# Substitutions in a minibinder against the thioesterase YigI

The target is the medium/long-chain acyl-CoA thioesterase YigI, an enzyme that hydrolyzes fatty acyl-CoA thioesters. Its site combines a helical surface bearing aromatic and polar side chains with neighboring loops and a short stretch of strand.

Target sequence: MSEDYYRELKSFFEEQVRFNRLLGLVVEELAPGLARLRFPFQEAFMGDPLRRALHGGVVATLIDLAGGMAVFTRLTPGDACSTIDLRVDYYQPAQSLDLVAEARLARLGNRVAVSNIEVLQPGRSGLVAEGRGAYAVKNRVLQGADDEAK

The starting binder is a helical protein of 71 residues: SPLTQREAERLARELARERGITSPEEAIQALILELLRRGYSKAEIREAFEDASDGVMFGVYYALKHVEEFQ

Folding the sequences together gives this model.
Amino acid sequence: MSEDYYRELKSFFEEQVRFNRLLGLVVEELAPGLARLRFPFQEAFMGDPLRRALHGGVVATLIDLAGGMAVFTRLTPGDACSTIDLRVDYYQPAQSLDLVAEARLARLGNRVAVSNIEVLQPGRSGLVAEGRGAYAVKNRVLQGADDEAK
Amino acid sequence: SPLTQREAERLARELARERGITSPEEAIQALILELLRRGYSKAEIREAFEDASDGVMFGVYYALKHVEEFQ
């Protein structure tokens, strides 16, 4: 895909998706089969003030977005990408720091794509979490409502 | 009356069939040109797809930004 495509994909997901704006999503890098995303720290992410740990749901959300973005780098405009399954393994509590995820496309089939995702935090050693996402890659613009029921 | 996603998608399928288009990107391009010709604004077209999946929304967003390139 062209540099213009990745630039517009970054702009769309950062600026045009309301939930991503709420999360402060930053798309740091896109390349074929690769996406690196960041959530800048926000106080709203805190899950337990006593433990100073972020909500595990925030980590899972970043994993899902990063995995999908790695798939989008190999799609064309108008192709679908929706999550079928998401697995998250939490290795250590996420601290009050930015979250960074790097996703790599593991498989791109006719109907299903699979990504592997690693989550890190700046200045920390070791993974915070890792994940695996499976995504349906069906195009709905050319298909009718009857295909939606199948 | 307001453009709906269902009506827009039906038009896209009709255009794709009539012109032998098999690419989703080309189908969206054909749709965008026809909706603009019918007098819909870019904003109205985007609003019709506001509840679509991210992939479809991006496809419409991208096509609208690049419309001069495929006219």
């Amino acid at each position: 895909m062209s540099e213009d495509y990745y630039r517009e994909l970054k702009s769309f997901f950062e600026e045009q998706v309301r939930f991503n704006r709420l999360l402060g999503l930053v798309v740091e890098e896109l390349a074929p089969g690769l996406a690196r995303l960041r959530f800048p720290f926000q106080e709203a992410f805190m899950g337990d003030p006593l433990r100073r740990a972020l909500h595990g749901g925030v980590v899972a959300t970043l994993i899902d977005l990063a995995g999908g973005m790695a798939v989008f780098t190999r799609l064309t405009p108008g192709d679908a990408c929706s999550t079928i399954d998401l697995r998250v393994d939490y290795y250590q509590p996420a601290q009050s720091l930015d979250l960074v995820a790097e996703a790599r496309l593991a498989r791109l089939g006719n109907r299903v794509a699979v990504s592997n995702i690693e989550v890190l935090q700046p200045g920390r050693s070791g993974l915070v979490a890792e994940g695996r996402g499976a995504y349906a890659v069906k195009n709905r613009v050319l298909q009718g409502a009857d295909d939606e029921a199948k | 009356s307001p453009l709906t996603q269902r009506e827009a998608e039906r038009l896209a399928r009709e255009l794709a069939r009539e012109r032998g288009i098999t690419s989703p990107e080309e189908a969206i391009q054909a749709l965008i040109l026809e909706l603009l010709r019918r007098g819909y604004s870019k904003a109205e077209i985007r609003e019709a797809f506001e509840d679509a999946s991210d992939g479809v929304m991006f496809g419409v967003y991208y096509a609208l930004k690049h419309v001069e390139e495929f006219q």

All structures and outcomes here come from computation, not measurement. Each variant is built on the running best and compared with it, and substitutions always refer to the binder.

## Thr22→Tyr + Ile28→Val + Phe58→Val

Predicted affinity for the target decreases sharply with these substitutions. No reliable complex is modelled. In the starting design, Thr22 and Ile28 only graze the target, whereas Phe58, on helix 4, lies against target Tyr5, Glu8, Leu9, Phe12 and Pro77. Valine is probably too small to replace that ring, although its effect is not isolated.

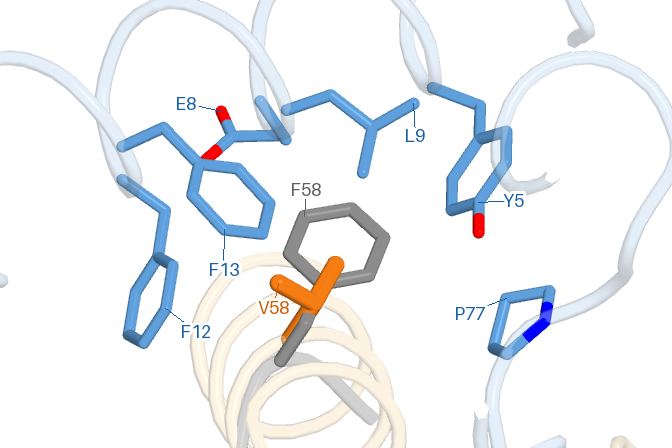
Phe58→Val near target Tyr5, Leu9, Phe12 and Pro77, with the old side chain gray, the new one orange and target residues blue. In every panel, a dashed line is a polar contact in that particular model; the text follows the consensus of the predictions, so the two can differ.

## Pro24→Ala + Met57→Arg

This pair is predicted to be favorable for binding. Position 24, on helix 2, trades contact with target Asn139 for Gly78. Arg57 keeps methionine's contact with target Phe12 and adds a hydrogen bond to the backbone of Gln16. Arginine plausibly suits this spot because it combines a nonpolar stem with a hydrogen-bonding tip, but either substitution could supply the gain. Both are carried forward in the new running best.

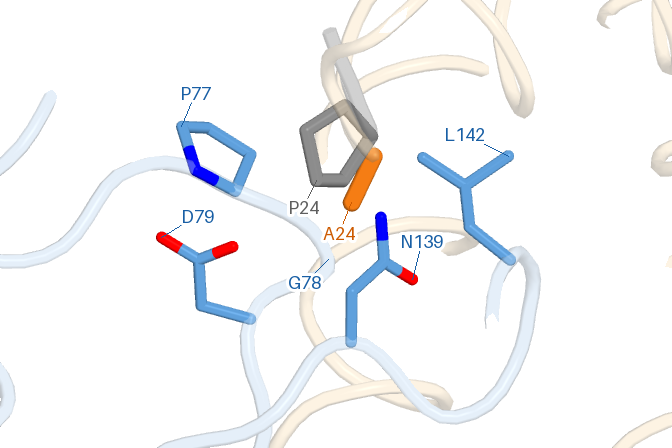
Pro24→Ala beside target Pro77, Gly78 and Asn139.

## Glu9→Gln + Tyr62→Val

The change hurts predicted binding. On helix 4, Tyr62 reaches target Tyr5, Glu8 and Pro77, while valine retains only Pro77. Gln9, on helix 1, merely brushes target Val141. The lost coverage of the target helix likely outweighs a new backbone hydrogen bond between binder Gly55 and target Gly78.

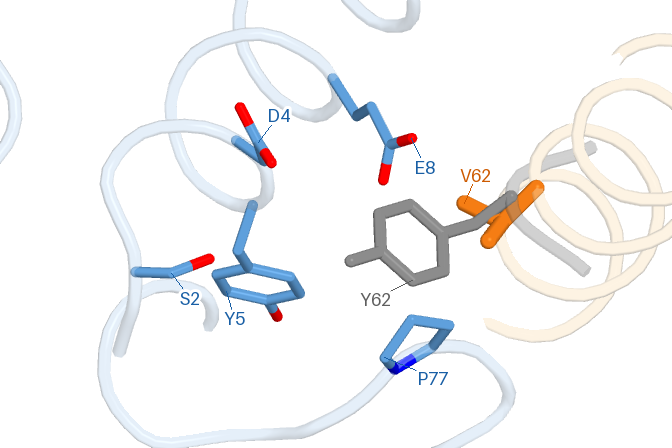
Tyr62→Val near target Tyr5, Glu8 and Pro77.

## Gly55→Glu + Phe58→Leu

With these substitutions, the running best is expected to remain the better binder by far. The variant has no dependable docked structure. Gly55 sits close to target Phe72, Gly78, Asp79 and Ala80, where glutamate would bring bulk and a negative charge near Asp79. Leucine keeps position 58 hydrophobic but lacks the flat ring. Either could be responsible.

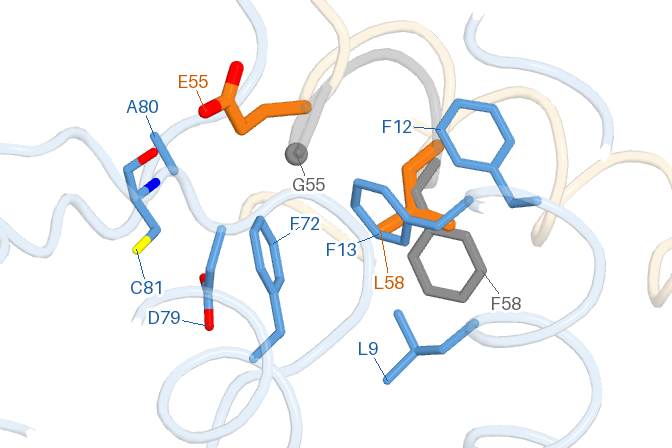
Phe58→Leu and Gly55→Glu near target Phe12, Phe72, Asp79 and Ala80.

## Glu25→Asp + Phe58→Tyr + Tyr61→Arg

The combination severely compromises predicted affinity. Asp25 preserves a backbone hydrogen bond to target Pro77. Tyr58 forms hydrogen bonds to the backbone of target Tyr5 and Leu9 but leaves Pro77. Tyr61 rests on target Phe12 and Gln16; arginine keeps the first contact and hydrogen-bonds to the second residue. The new polar interactions appear to be poor compensation for the original aromatic fit.

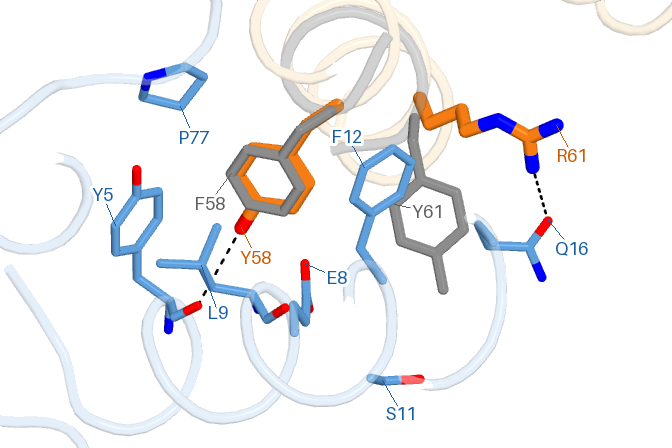
Phe58→Tyr and Tyr61→Arg near target Tyr5, Leu9, Phe12, Gln16 and Pro77.

## Ala24→Leu + Tyr62→Ile + Lys65→Arg

Relative to the running best, computed affinity falls steeply. Leu24 extends beyond target Gly78 to Asn139 and Val141, and Arg65 preserves lysine's salt bridge with target Glu8. Ile62, however, loses target Tyr5, and binder Glu69 comes close to the like-charged Glu8. Removal of the ring at 62 is again a suspect, alongside charge repulsion.

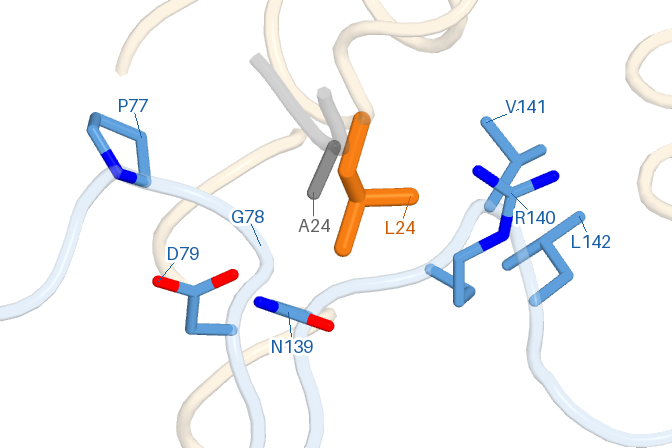
Ala24→Leu near target Gly78, Asn139 and Val141.

## Arg57→Val + Phe58→Val

The prediction for this pair is strongly unfavorable. Val57 still touches target Phe12 but has no side-chain donor for the Gln16 backbone. Val58 retains target Tyr5, Leu9 and Phe12 while losing Glu8 and Pro77, and binder Tyr61 slips off Gln16. Short, branched side chains seem unable to span this surface.

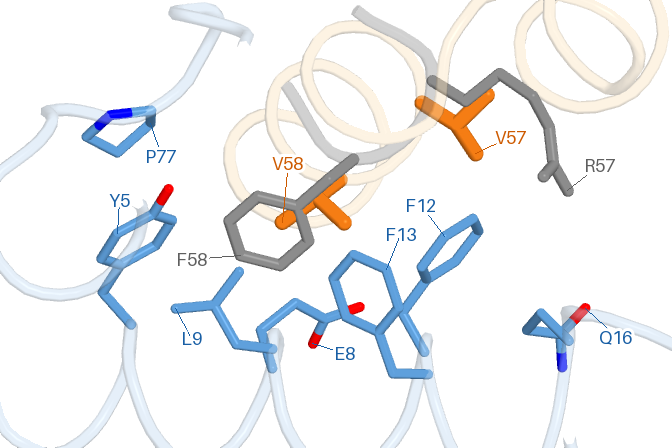
Phe58→Val and Arg57→Val near target Glu8, Phe12, Gln16 and Pro77.

## Ala12→Asp + Tyr61→Trp

This change greatly hurts modelled binding. Asp12, on helix 1, gives up alanine's light contact with target Val141. Trp61 keeps target Phe12 and Gln16 and also reaches Glu8, but binder Phe58 and Lys65 no longer pack against Glu8, and Asp54 leaves target Phe13. The larger ring may displace its neighbors.

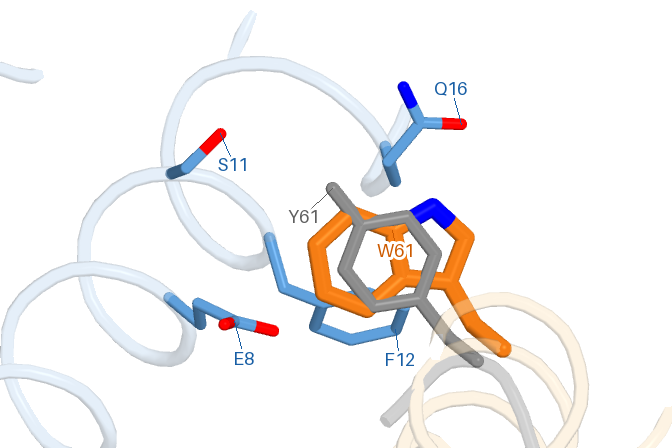
Tyr61→Trp near target Glu8, Phe12 and Gln16.

## Arg6→Glu + Phe58→Asp

If these substitutions are made, the running best is predicted to bind far better than the variant. No credible binding mode emerges. Arg6 has no lasting target contact to lose, so suspicion falls on Asp58, which would put a carboxylate in a largely hydrophobic patch beside target Glu8.

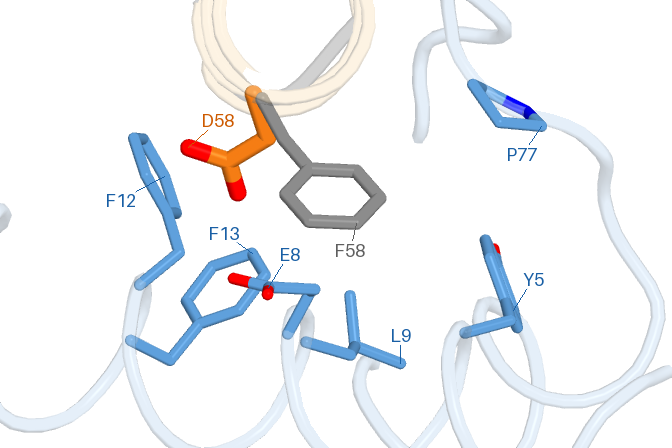
Phe58→Asp, with the variant laid onto the earlier design's pose, near target Glu8, Leu9 and Phe12.

## Arg6→Lys + Glu25→Lys + Phe58→Gly

These substitutions cost a great deal of predicted affinity. Position 6 stays out of contact, and Lys25 keeps the backbone hydrogen bond to target Pro77 but no longer packs against it. Gly58 only grazes target Phe12. Removing the side chain probably leaves the patch uncovered, and glycine may also destabilize helix 4.

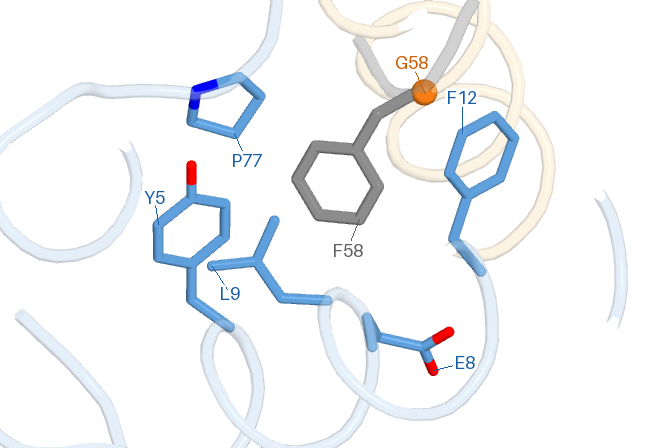
Phe58→Gly near target Tyr5, Leu9, Phe12 and Pro77.

## Glu9→Tyr + Asp54→Ile + Gly55→Tyr

Predicted affinity decreases against the running best. Tyr9 gains target Val141, Ile54 keeps aspartate's contacts with target Phe13 and Val17, and Tyr55 reaches target Phe13, Phe72, Ala80 and Cys81. Meanwhile, binder Phe58 shifts from Pro77 to Phe72, and Lys65 loses its salt bridge with target Glu8. Bulk at 55 may gain local contact by pushing helix 4 out of position.

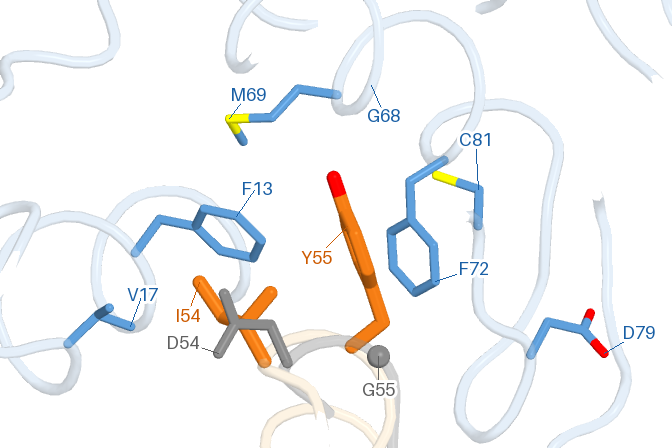
Gly55→Tyr and Asp54→Ile near target Phe13, Val17, Phe72 and Cys81.

## Arg13→Leu + Glu25→Gln

This pair has essentially no predicted effect on binding, and the running best stands. Leu13, on helix 1, gives up arginine's contact with target Gly144 and salt bridge with Glu148, and only skims Val141 and Leu142. Gln25 stays against target Pro77 without the backbone hydrogen bond. These interactions appear dispensable here.

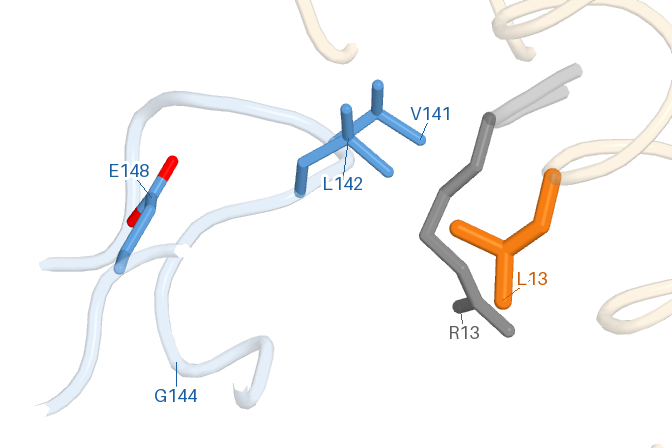
Arg13→Leu near target Val141, Leu142, Gly144 and Glu148.

## Ala12→Ser + Glu25→Asn + Phe58→Tyr

The change is predicted to hurt binding badly. Ser12 grazes target Val141 as alanine does, Asn25 keeps the hydrogen bond to target Pro77 but not the packing, and Tyr58 touches the same residues as phenylalanine. The contacts do not explain so large a loss. Both Tyr58 variants fare very poorly, hinting that the patch accommodates a hydroxyl badly.

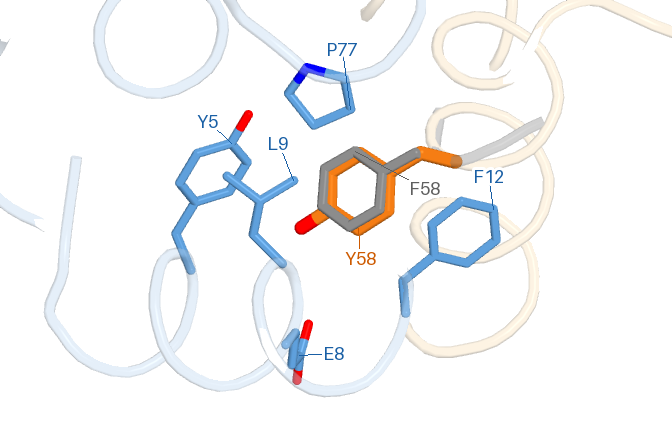
Phe58→Tyr near target Tyr5, Leu9, Phe12 and Pro77.

## Ser23→Arg + Gly55→Ser + Lys65→Arg

With these substitutions, the running best is predicted to be outperformed. In the loop before helix 2, Ser23 only brushes target Asn139; arginine lies against it, hydrogen-bonds to Thr76 and forms a salt bridge with Asp79. Ser55 contacts target Ala80 and hydrogen-bonds to the Cys81 backbone, suggesting that a small polar group fits this space. Arg65 maintains the salt bridge with target Glu8.

Elsewhere, binder Thr22 gains a backbone hydrogen bond with target Val141 and His66 a hydrogen bond to Glu8, although Asp54 leaves target Phe13 and Glu69 nears the like-charged Asp4. No substitution can be credited alone, and all three pass into the new running best.

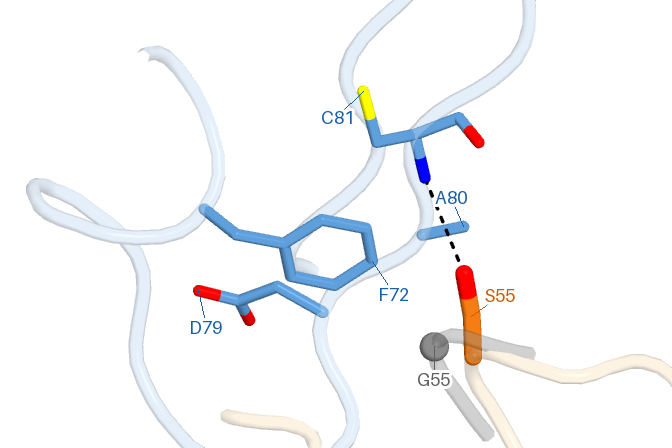
Gly55→Ser near target Phe72, Asp79, Ala80 and Cys81.

## Glu25→Gln + Glu26→Lys + Tyr61→Asn

This set drastically compromises computed affinity. The complex can no longer be modelled with confidence. Gln25 appeared earlier in a neutral variant, and Glu26 has no steady target contact. Loss of the Tyr61 ring from target Phe12 and Gln16 is therefore a likely contributor, although the altered charge of helix 2 may also matter.

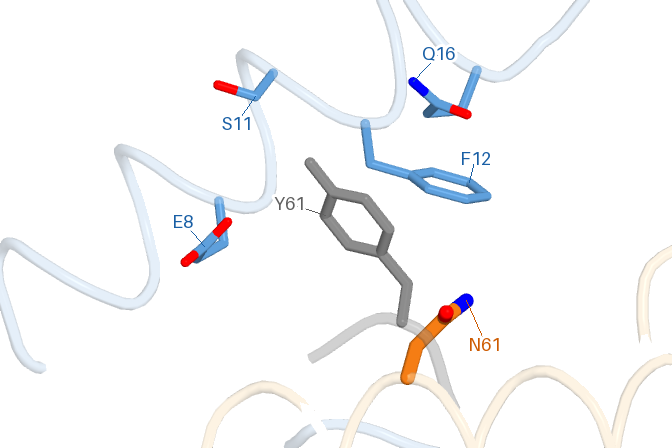
Tyr61→Asn, with the variant laid onto the earlier design's pose, near target Phe12 and Gln16.

## Glu25→Asp + Ala27→Met + Gly59→Ala

Expected affinity decreases with these substitutions. Asp25 loses the backbone hydrogen bond and most contact with target Pro77. Position 27 switches from target Val141 to Leu142, while Ala59, like glycine, only skims Pro77 and Gly78. Binder Thr22 loses its hydrogen bond to Val141, and Arg23 lets go of target Asp79 and Asn139. The added bulk may unseat the binder from these loops.

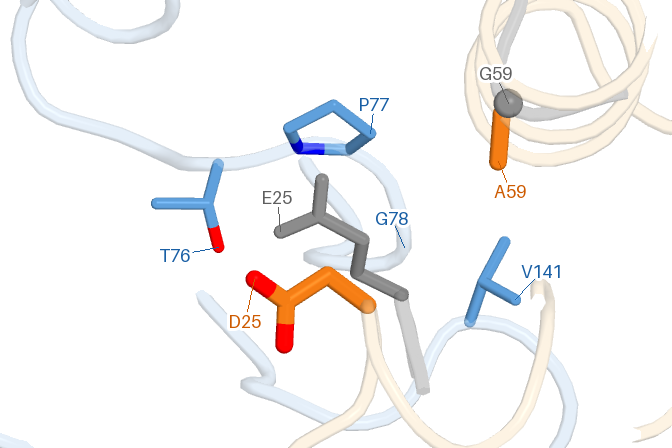
Glu25→Asp and Gly59→Ala near target Thr76, Pro77, Gly78 and Val141.

## Arg23→Ser + Tyr61→Asn

This pair is unfavorable for predicted binding. Restoring Ser23 removes the bonds to target Thr76 and Asp79, and Asn61 loses target Gln16 and scarcely reaches Phe12. The hydrogen bonds made by binder Thr22 and Ser55 also disappear. Both shortened side chains probably contribute. Because this Asn61 variant still docks, asparagine alone may not explain the earlier collapse.

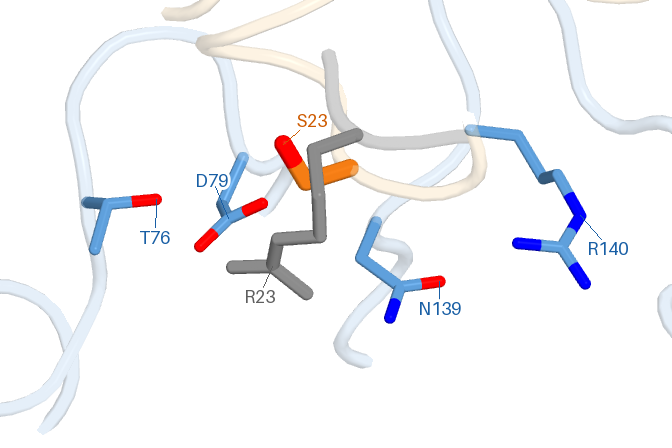
Arg23→Ser near target Thr76, Asp79 and Asn139.

## Ile28→Val + Tyr61→Phe

The change hurts modelled binding. Position 28 only grazes target Gly78 with either side chain. Phe61 keeps target Phe12 but loses Gln16, suggesting that tyrosine's hydroxyl helps it reach this polar neighbor. Binder Arg23 also loses target Asp79 and Asn139, so an indirect effect of Val28 on helix 2 remains possible.

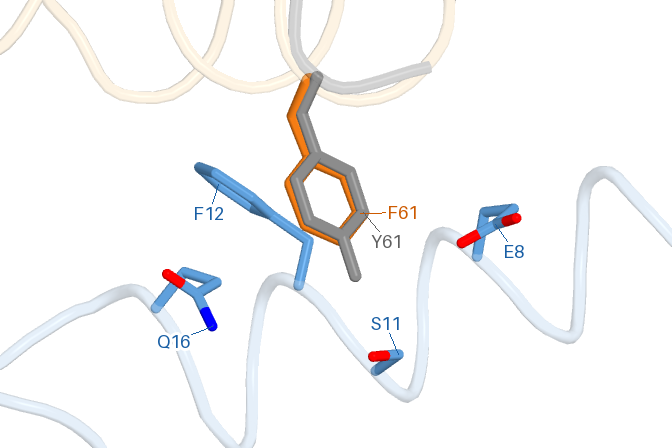
Tyr61→Phe near target Phe12 and Gln16.

## The final design

The overall best carries Ser23→Arg + Pro24→Ala + Gly55→Ser + Met57→Arg + Lys65→Arg. It is predicted to bind far better than the starting design, with a confidently modelled interface.

Final sequence: SPLTQREAERLARELARERGITRAEEAIQALILELLRRGYSKAEIREAFEDASDSVRFGVYYALRHVEEFQ

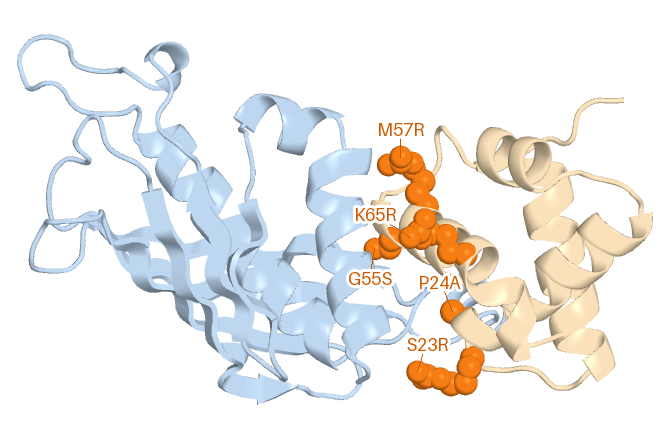
The final complex, with the target pale blue, the binder pale orange and side chains that differ from the start as orange spheres.

## What the target wants from a binder

The predictions favor an aromatic face on helix 4: Phe58 against target Tyr5, Leu9, Phe12 and Pro77, Tyr61 across Phe12 and Gln16, and Tyr62 across Tyr5, Glu8 and Pro77. Every variant replacing one of these fares worse, and the losses with position 58 are always large, although none is tested alone.

Around that face, the predictions favor polar side chains with specific partners: Arg23 for target Thr76 and Asp79, a small Ser55 for the Cys81 backbone, Arg57 for the Gln16 backbone, and a positive charge at 65 for Glu8. Binder Thr22 and Glu25 add backbone hydrogen bonds to the target loops, flanked by compact alanines at 24 and 27. Position 13 appears tolerant.

The predictions argue against shrinking, enlarging or charging the aromatic residues, adding a hydroxyl at 58, and placing bulky or acidic groups at 55. New contacts offer little when they displace the existing fit.